# A minibinder against a RelE/ParE family toxin

The target is a type II toxin-antitoxin system RelE/ParE family toxin from Nonlabens sp.

Target sequence: MDYSLNYSRRAIQKSREAYLFYKDHSPKVAQEFKEALKIHRELLLQNPHAFQVSRAPYRELYLGKIPYLIIYSIHSTTISIHSIFHTSKSPSKKPN

Starting binder sequence: MSREERKERERKRLKKAAKELLEYLKEVEAAGGSGVSKEEIQYMLNVMALFWLYADNEEDEKLIDEVYDKIEKLL

Folding the sequences together gives this model.
């Protein structure tokens, strides 16, 4: 149960862009966005197989009230975070 | 230790790590910008993603931008 977590450049860039969008409109929601990311990072490290497979090997993790999802995959003990999407902008909620 | 104190402790720890990465990246750049493995780059990205989650001021964001700028030059 010793998973490691790798962030792609795309996932980092998308996360920072989303944060800045929220910060410009509501600093409180921007903080909630970062907290959601922290919480779900810990959930992934504890049990990365818990969340729905969209199209193997990709999985989707929804952030609840925050309208974003994380696209990730698992190989051996490495979790790879590929991107995040605003749920209204996701092309059929699938990464391809 | 309170939740806020724990967050501030983590932020300071991660900021120190980010500053060490920046100094390393400056040395790499001065040496011609080669010899950094993909594994090292991934490690740096992971540290910076985590630091970003705890960043809470303009100085932190500026440091993050500086580190990413240098990482981008390696890619």
């Amino acid at each position: 149960m010793d998973y490691s977590l790798n962030y792609s450049r795309r996932a980092i860039q998308k996360s920072r862009e989303a944060y800045l969008f929220y910060k410009d409109h509501s600093p409180k929601v921007a903080q909630e966005f970062k907290e959601a990311l922290k919480i779900h990072r810990e959930l992934l490290l504890q049990n990365p197989h818990a969340f729905q497979v969209s199209r193997a090997p990709y999985r989707e993790l929804y952030l609840g009230k925050i309208p974003y999802l994380i696209i990730y995959s698992i190989h051996s003990t490495t979790i790879s975070i590929h991107s995040i999407f605003h749920t209204s902008k996701s092309p059929s909620k699938k990464p391809n | 230790m309170s939740r806020e104190e724990r967050k501030e402790r983590e932020r300071k720890r991660l900021k120190k790590a980010a500053k060490e990465l920046l100094e390393y990246l400056k040395e790499v750049e001065a040496a011609g910008g080669s010899g950094v493995s993909k594994e090292e780059i991934q490690y740096m990205l992971n540290v910076m993603a985590l630091f970003w989650l705890y960043a809470d001021n303009e100085e932190d964001e500026k440091l993050i931008d500086e580190v990413y700028d240098k990482i981008e030059k390696l890619l």

All structures and effects described here were computed rather than measured, and real binding may differ.

## Binder helix 2 and its flanking contacts

Step 1 introduced K7→R, N46→Y and A49→D into the starting binder, the first baseline. K7 had formed a salt bridge with target E35, N46 had hydrogen-bonded to target N6 and the backbone of L5 and Y7, and A49 had rested against target Y7 and I12. Bearing these mutations, the binder was predicted to bind far less strongly. It could not be placed reliably on the target. Losing the asparagine's hydrogen bonds and pushing a charge into a nonpolar spot were both plausible causes.

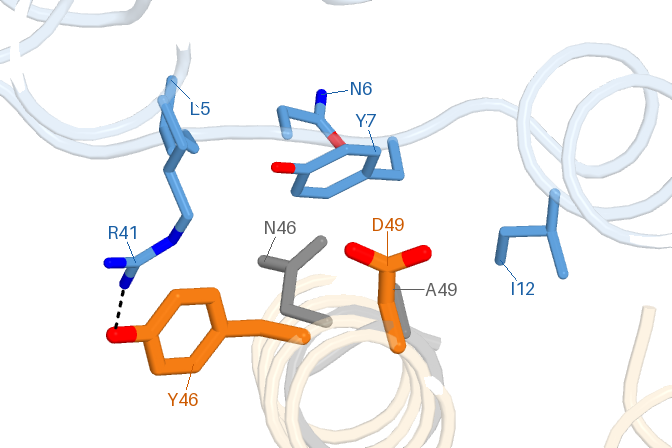
N46→Y and A49→D near target L5, N6, Y7, I12 and R41, with old side chains gray, new ones orange and target residues blue. Dashes in these pictures mark polar contacts in a single prediction; the description keeps to bonds found in a majority of the models.

Step 2 tested D65→K in helix 3, where the aspartate had paired with target R16. The binder carrying it was predicted to match the baseline, which stayed in place. K65 found no lasting partner, so this salt bridge apparently contributed little.

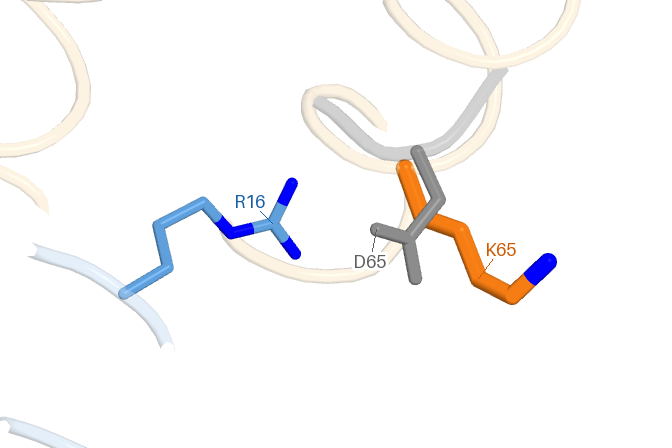
D65→K beside target R16.

Step 3 combined K7→W, L50→Y and L53→G. Besides pairing with target E35, K7 had sat near the like charge of target K38; L50 had leaned on target R41, and L53 on target L37 and K38. The variant was expected to show far weaker binding. W7 lay against target K38 and I39, Y50 met target L5 and R41, and G53 only grazed target K34 and K38. Contacts gained elsewhere, including a salt bridge from binder R6 to target E42, did not compensate. Glycine removes a side chain and tends to destabilize helices, making it a suspect, though not a proven one.

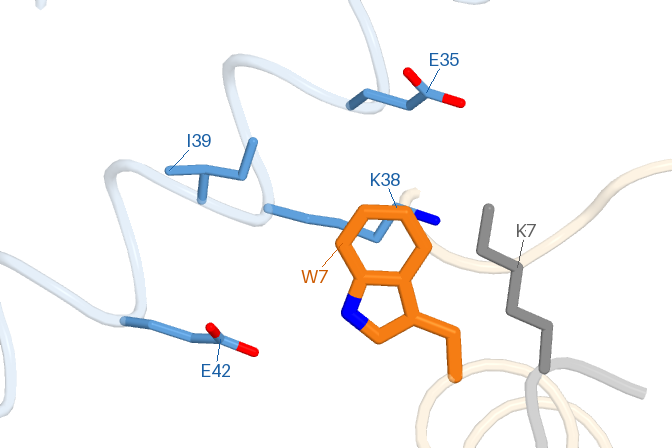
K7→W among target E35, K38, I39 and E42.

Step 4 made A49→K, W52→F and E72→A. A49 had faced target Y7 and I12, W52 had spread across target S15, R16, Y19, K34 and L37, and E72 had paired with target R9. With these mutations, the binder was predicted to bind far less strongly. No dependable binding arrangement emerged. A long, charged lysine may not have fitted the alanine's space, but its effect could not be separated from the others.

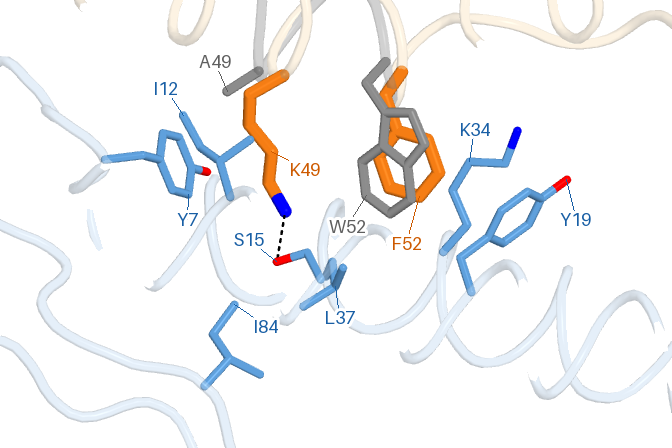
W52→F and A49→K with target Y7, I12, S15, Y19, K34, L37 and I84.

Step 5 brought together N46→V, W52→S and I64→Q. N46 had bonded to the target's L5–Y7 strand, W52 had covered the patch around target Y19, and I64 had just brushed target R16. This binder was predicted to fall far short of the baseline. Its position on the target was uncertain. Valine has no side-chain hydrogen-bonding groups and serine covers little surface, so two anchors were probably weakened at once.

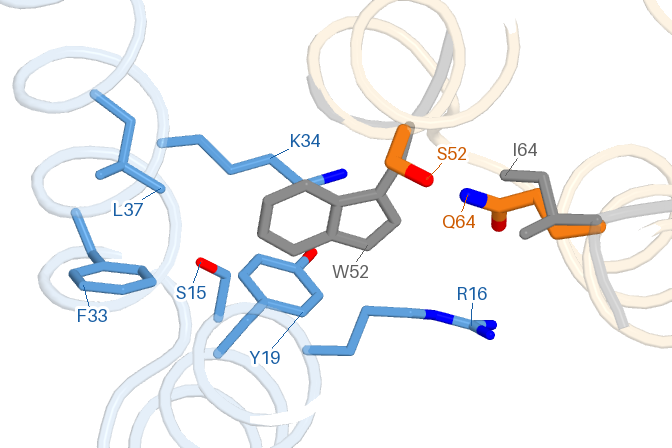
W52→S and I64→Q, laid onto the earlier design's pose, with target S15, R16, Y19, F33, K34 and L37.

## Binder helix 1 and the target's R9–R16 surface

Step 6 tried A31→G in helix 1, at a residue with no persistent target contact. The variant was expected to bind on par with the baseline and was not kept. G31 also stayed clear of the target, which likely explained the indifference.

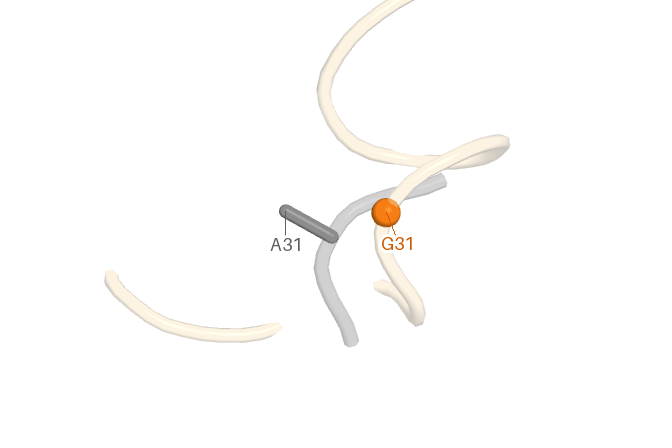
A31→G, with no target residue near enough to draw.

Step 7 made L45→A, shortening a side chain that had nestled against target R9 and I12. Bearing this mutation alone, the binder was predicted to bind far less strongly. A45 scarcely reached target Y7 and I12. The damage also spread: binder N46 lost its bond to the target L5 backbone, Y54 left target K38, and L75 left target R9. The leucine's bulk seemed to help seat the whole binder.

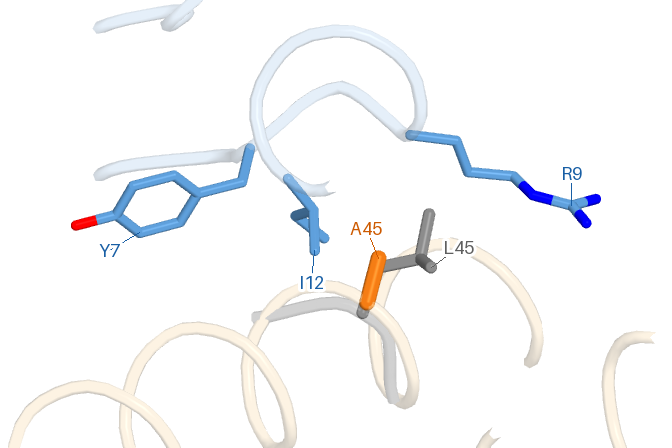
L45→A near target Y7, R9 and I12.

Step 8 tested Y68→H in helix 3, where the tyrosine had lain against target I12 and R16. The binder carrying it was predicted to outperform the baseline, and it became the new baseline. H68 touched only I12. A smaller ring may have fitted more comfortably, but the contacts did not explain the gain.

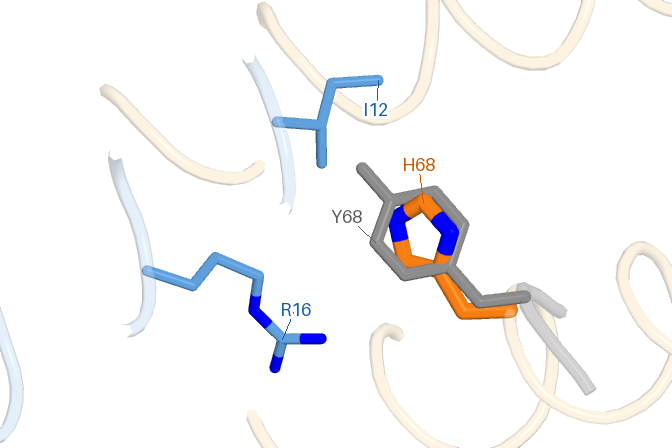
Y68→H beside target I12 and R16.

Step 9 combined L45→M, E61→D and E72→R. L45 had contacted target R9 and I12, E61 had formed salt bridges with target R16 and K34, and E72 had paired with target R9. The variant was expected to show far weaker binding. It had no trustworthy placement. An arginine facing R9 would turn attraction into repulsion, though the flexible methionine and shorter aspartate could also have contributed.

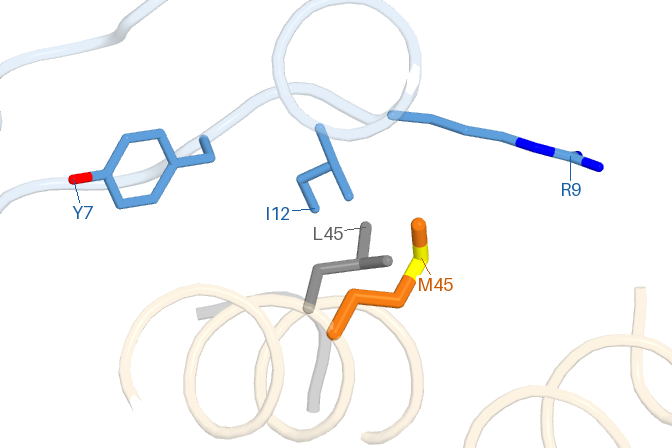
L45→M near target Y7, R9 and I12.

Step 10 introduced L45→F, D65→Q and L75→F. Both leucines had touched target R9, L45 had also met target I12, and D65 had paired with target R16. With these mutations, the binder was predicted to bind less strongly. F45 kept the leucine's partners and Q65 hydrogen-bonded to R16, but F75 made only glancing contact with R9, and binder H68 lost I12. Two new rings near R9 may have been hard to accommodate together.

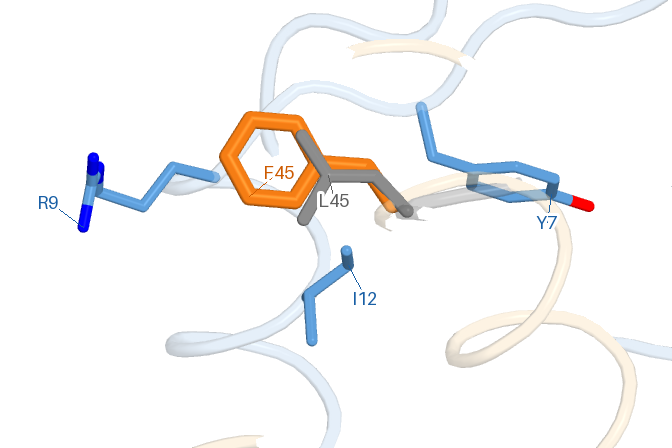
L45→F with target Y7, R9 and I12.

## The far end of binder helix 2 and the adjoining loop

Step 11 made M48→H, L50→E and W52→F. M48 had no regular partner, L50 had leaned on target R41, and W52 had covered target S15, R16, Y19, K34 and L37. This binder was predicted to outperform the baseline, and all three mutations were carried forward alongside H68.

H48 reached target I12. E50 lay against target Y7 and R41, hydrogen-bonding to the first and forming a salt bridge with the second. F52 kept the tryptophan's contacts except L37, including the backbone hydrogen bond to K34. Elsewhere, binder N46 settled against target Y7, E61 traded its salt bridges with target R16 and K34 for contact with Y19, and H68 gave up I12. Glutamate suited a site offering a hydroxyl and a positive charge, although no single mutation could be credited. The result also suggested that W52→F was not the main problem in step 4.

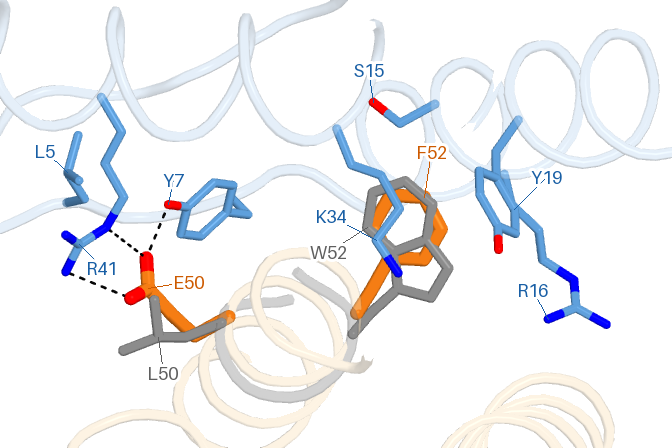
W52→F and L50→E with target L5, Y7, S15, R16, Y19, K34 and R41.

Step 12 tested L53→E, replacing a leucine that had rested on target L37 and K38. The variant was expected to show weaker binding than the baseline. E53 kept those neighbors and added a hydrogen bond to target Y7 and a salt bridge with R41, while binder E50 and N46 lost their contacts with the Y7 side chain. The neighboring glutamates may have competed, and a charge beside target L37 was probably costly.

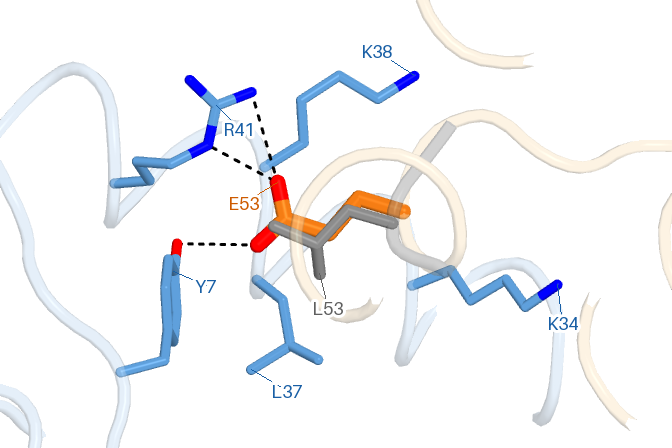
L53→E among target Y7, K34, L37, K38 and R41.

Step 13 put the opposite charge in place of the same leucine with L53→K. Bearing this mutation, the binder was predicted to bind less strongly. K53 hydrogen-bonded to target Y7 and lay along L37, K38 and R41. Since either charge lowered predicted binding despite added contacts, the simplest inference was that this site preferred a nonpolar side chain.

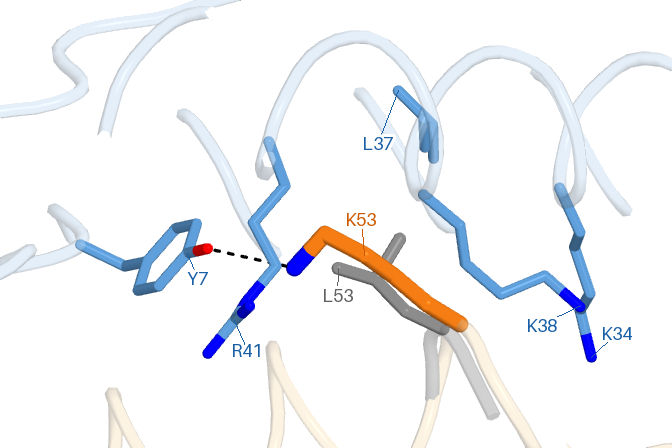
L53→K among target Y7, K34, L37, K38 and R41.

Step 14 tried A55→S in the loop after helix 2, where the alanine's backbone had hydrogen-bonded to target K34. The binder carrying it was predicted to match the baseline, so alanine stayed. S55 kept that bond and added one from its side chain to K34. An exposed hydrogen bond competes with water, which may explain why it brought no clear benefit.

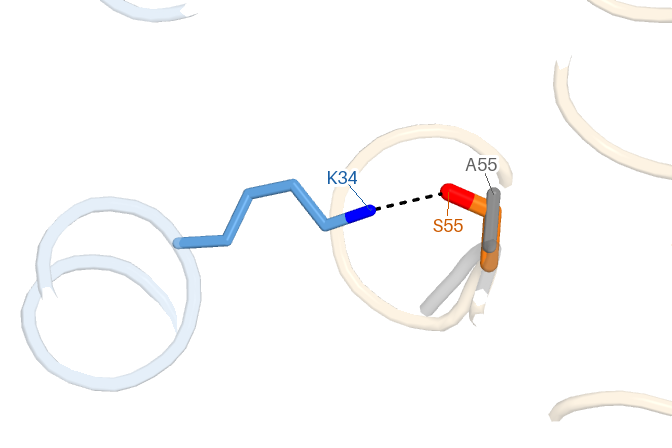
A55→S beside target K34.

## The target's strand and the helix that follows it

Step 15 combined R3→Q, A49→V and E72→Y. R3 had paired with target E35, A49 had fitted against target Y7 and I12, and E72 had engaged target R9 and Q13. The variant was expected to show far weaker binding. Q3 lost touch with the target, V49 kept the alanine's partners, and Y72 lay along R9 and bonded to its backbone. Binder N46 lost its bond to target L5 and its packing against Y7, while H48 left I12. The branched valine may have wedged helix 2 away, although the lost salt bridges could also have mattered.

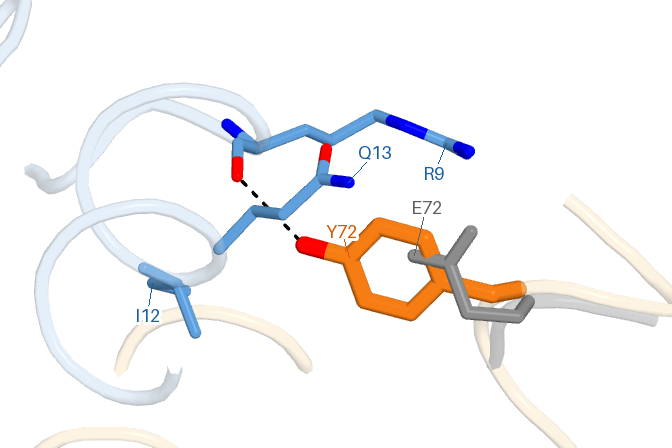
E72→Y near target R9, I12 and Q13.

Step 16 made L45→F by itself, at the leucine touching target R9 and I12. With this mutation, the binder's predicted strength was about unchanged, and leucine was retained. F45 met the same residues. Together with step 7, this suggested that the position needed nonpolar bulk more than one exact shape. The decline in step 10 therefore probably involved the accompanying mutations or the earlier baseline.

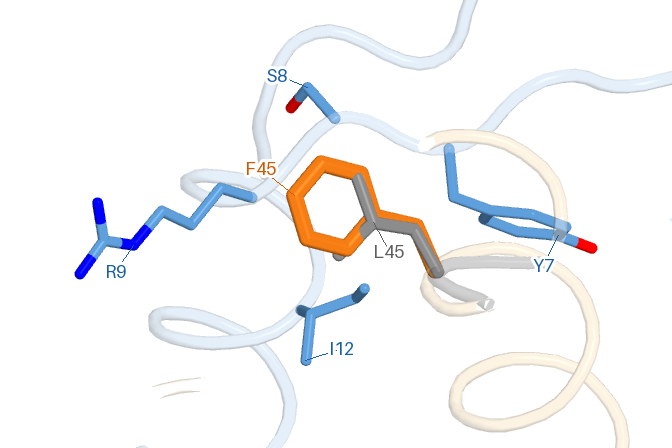
L45→F with target Y7, S8, R9 and I12.

Step 17 introduced N46→D, A49→P and A55→S. N46 had bonded to the target's L5–Y7 strand, A49 had faced target Y7 and I12, and the A55 backbone had bonded to target K34. This binder was predicted to fall far below the baseline. No convincing complex was obtained. Because A55→S alone had been neutral, suspicion fell on the other two: aspartate lacks asparagine's hydrogen-bond donor, and proline disrupts helices.

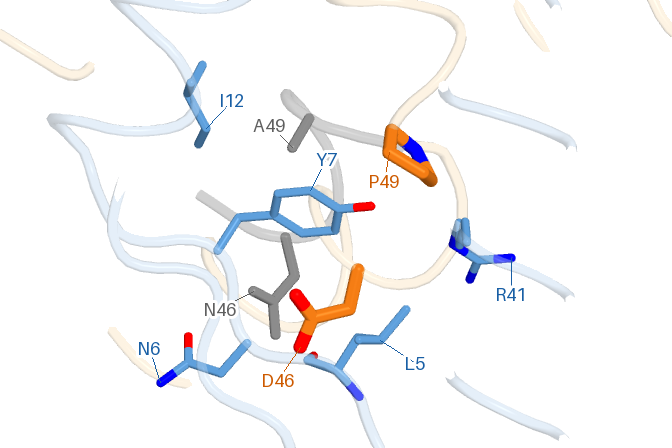
N46→D and A49→P with target L5, N6, Y7, I12 and R41.

Step 18 made F52→R, H68→F and E72→D. F52 had covered target S15, R16, Y19 and K34, H68 had by now come to rest on target R16, and E72 had engaged target R9 and Q13. The variant was expected to show weaker binding. R52 touched only R16, bringing like charges together, and binder D65 lost its salt bridge to that residue. F68 met I12, while D72 kept R9 but not Q13. Trading a broad aromatic contact for repulsion was a likely, though unisolated, cause.

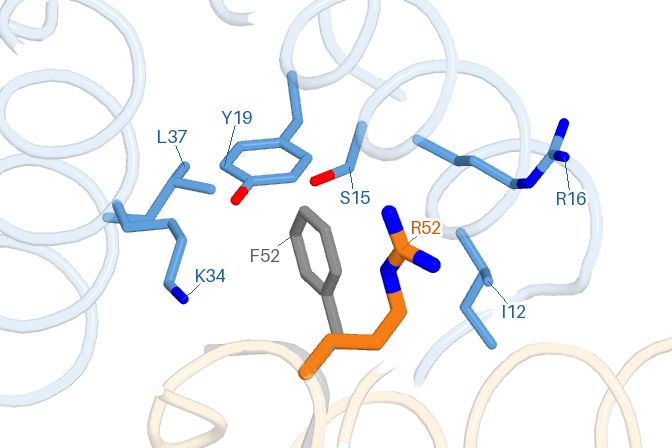
F52→R with target I12, S15, R16, Y19, K34 and L37.

## The complete interface

The best design was the baseline from step 11, carrying M48→H, L50→E, W52→F and Y68→H. It was predicted to bind far better than the starting binder, with a confidently modelled interface.

Final binder sequence: MSREERKERERKRLKKAAKELLEYLKEVEAAGGSGVSKEEIQYMLNVHAEFFLYADNEEDEKLIDEVHDKIEKLL

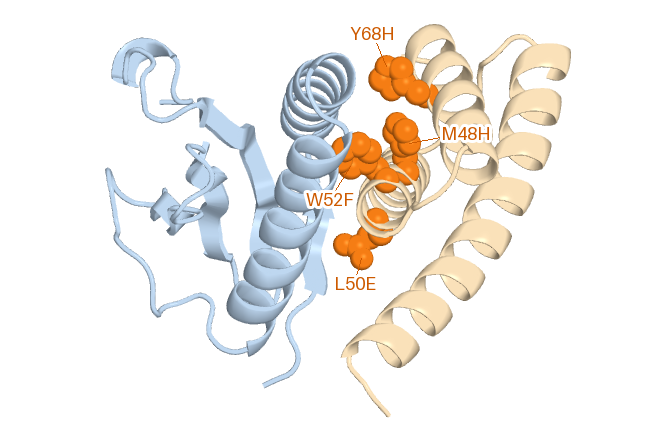
The whole final complex, with the target pale blue, the binder pale orange and side chains that differ from the start as orange spheres.

The predictions favored an interface carried by binder helix 2. Against this target, they supported a large nonpolar residue at position 45 for target R9 and I12, asparagine at 46 for the target's strand, and alanine at 49 beside target Y7 and I12. They also favored an aromatic ring at 52 near target Y19 and leucine at 53 against target L37 and K38. The evidence for 46, 49 and 52 came only from combined mutations, as did the support for H48 at target I12 and E50 between target Y7 and R41.

Around this core, histidine was preferred to tyrosine at binder position 68. Binder E72 complemented target R9, and R3 and K7 complemented target E35, though none was tested alone. Positions 31, 55 and 65 tolerated the single mutations tried.

The predictions argued most directly against shrinking binder position 45 or charging 53, and more tentatively against replacing N46, enlarging 49, or setting positive charges at 52 and 72 opposite the target's arginines. Extra polar contacts alone were no guarantee of stronger predicted binding.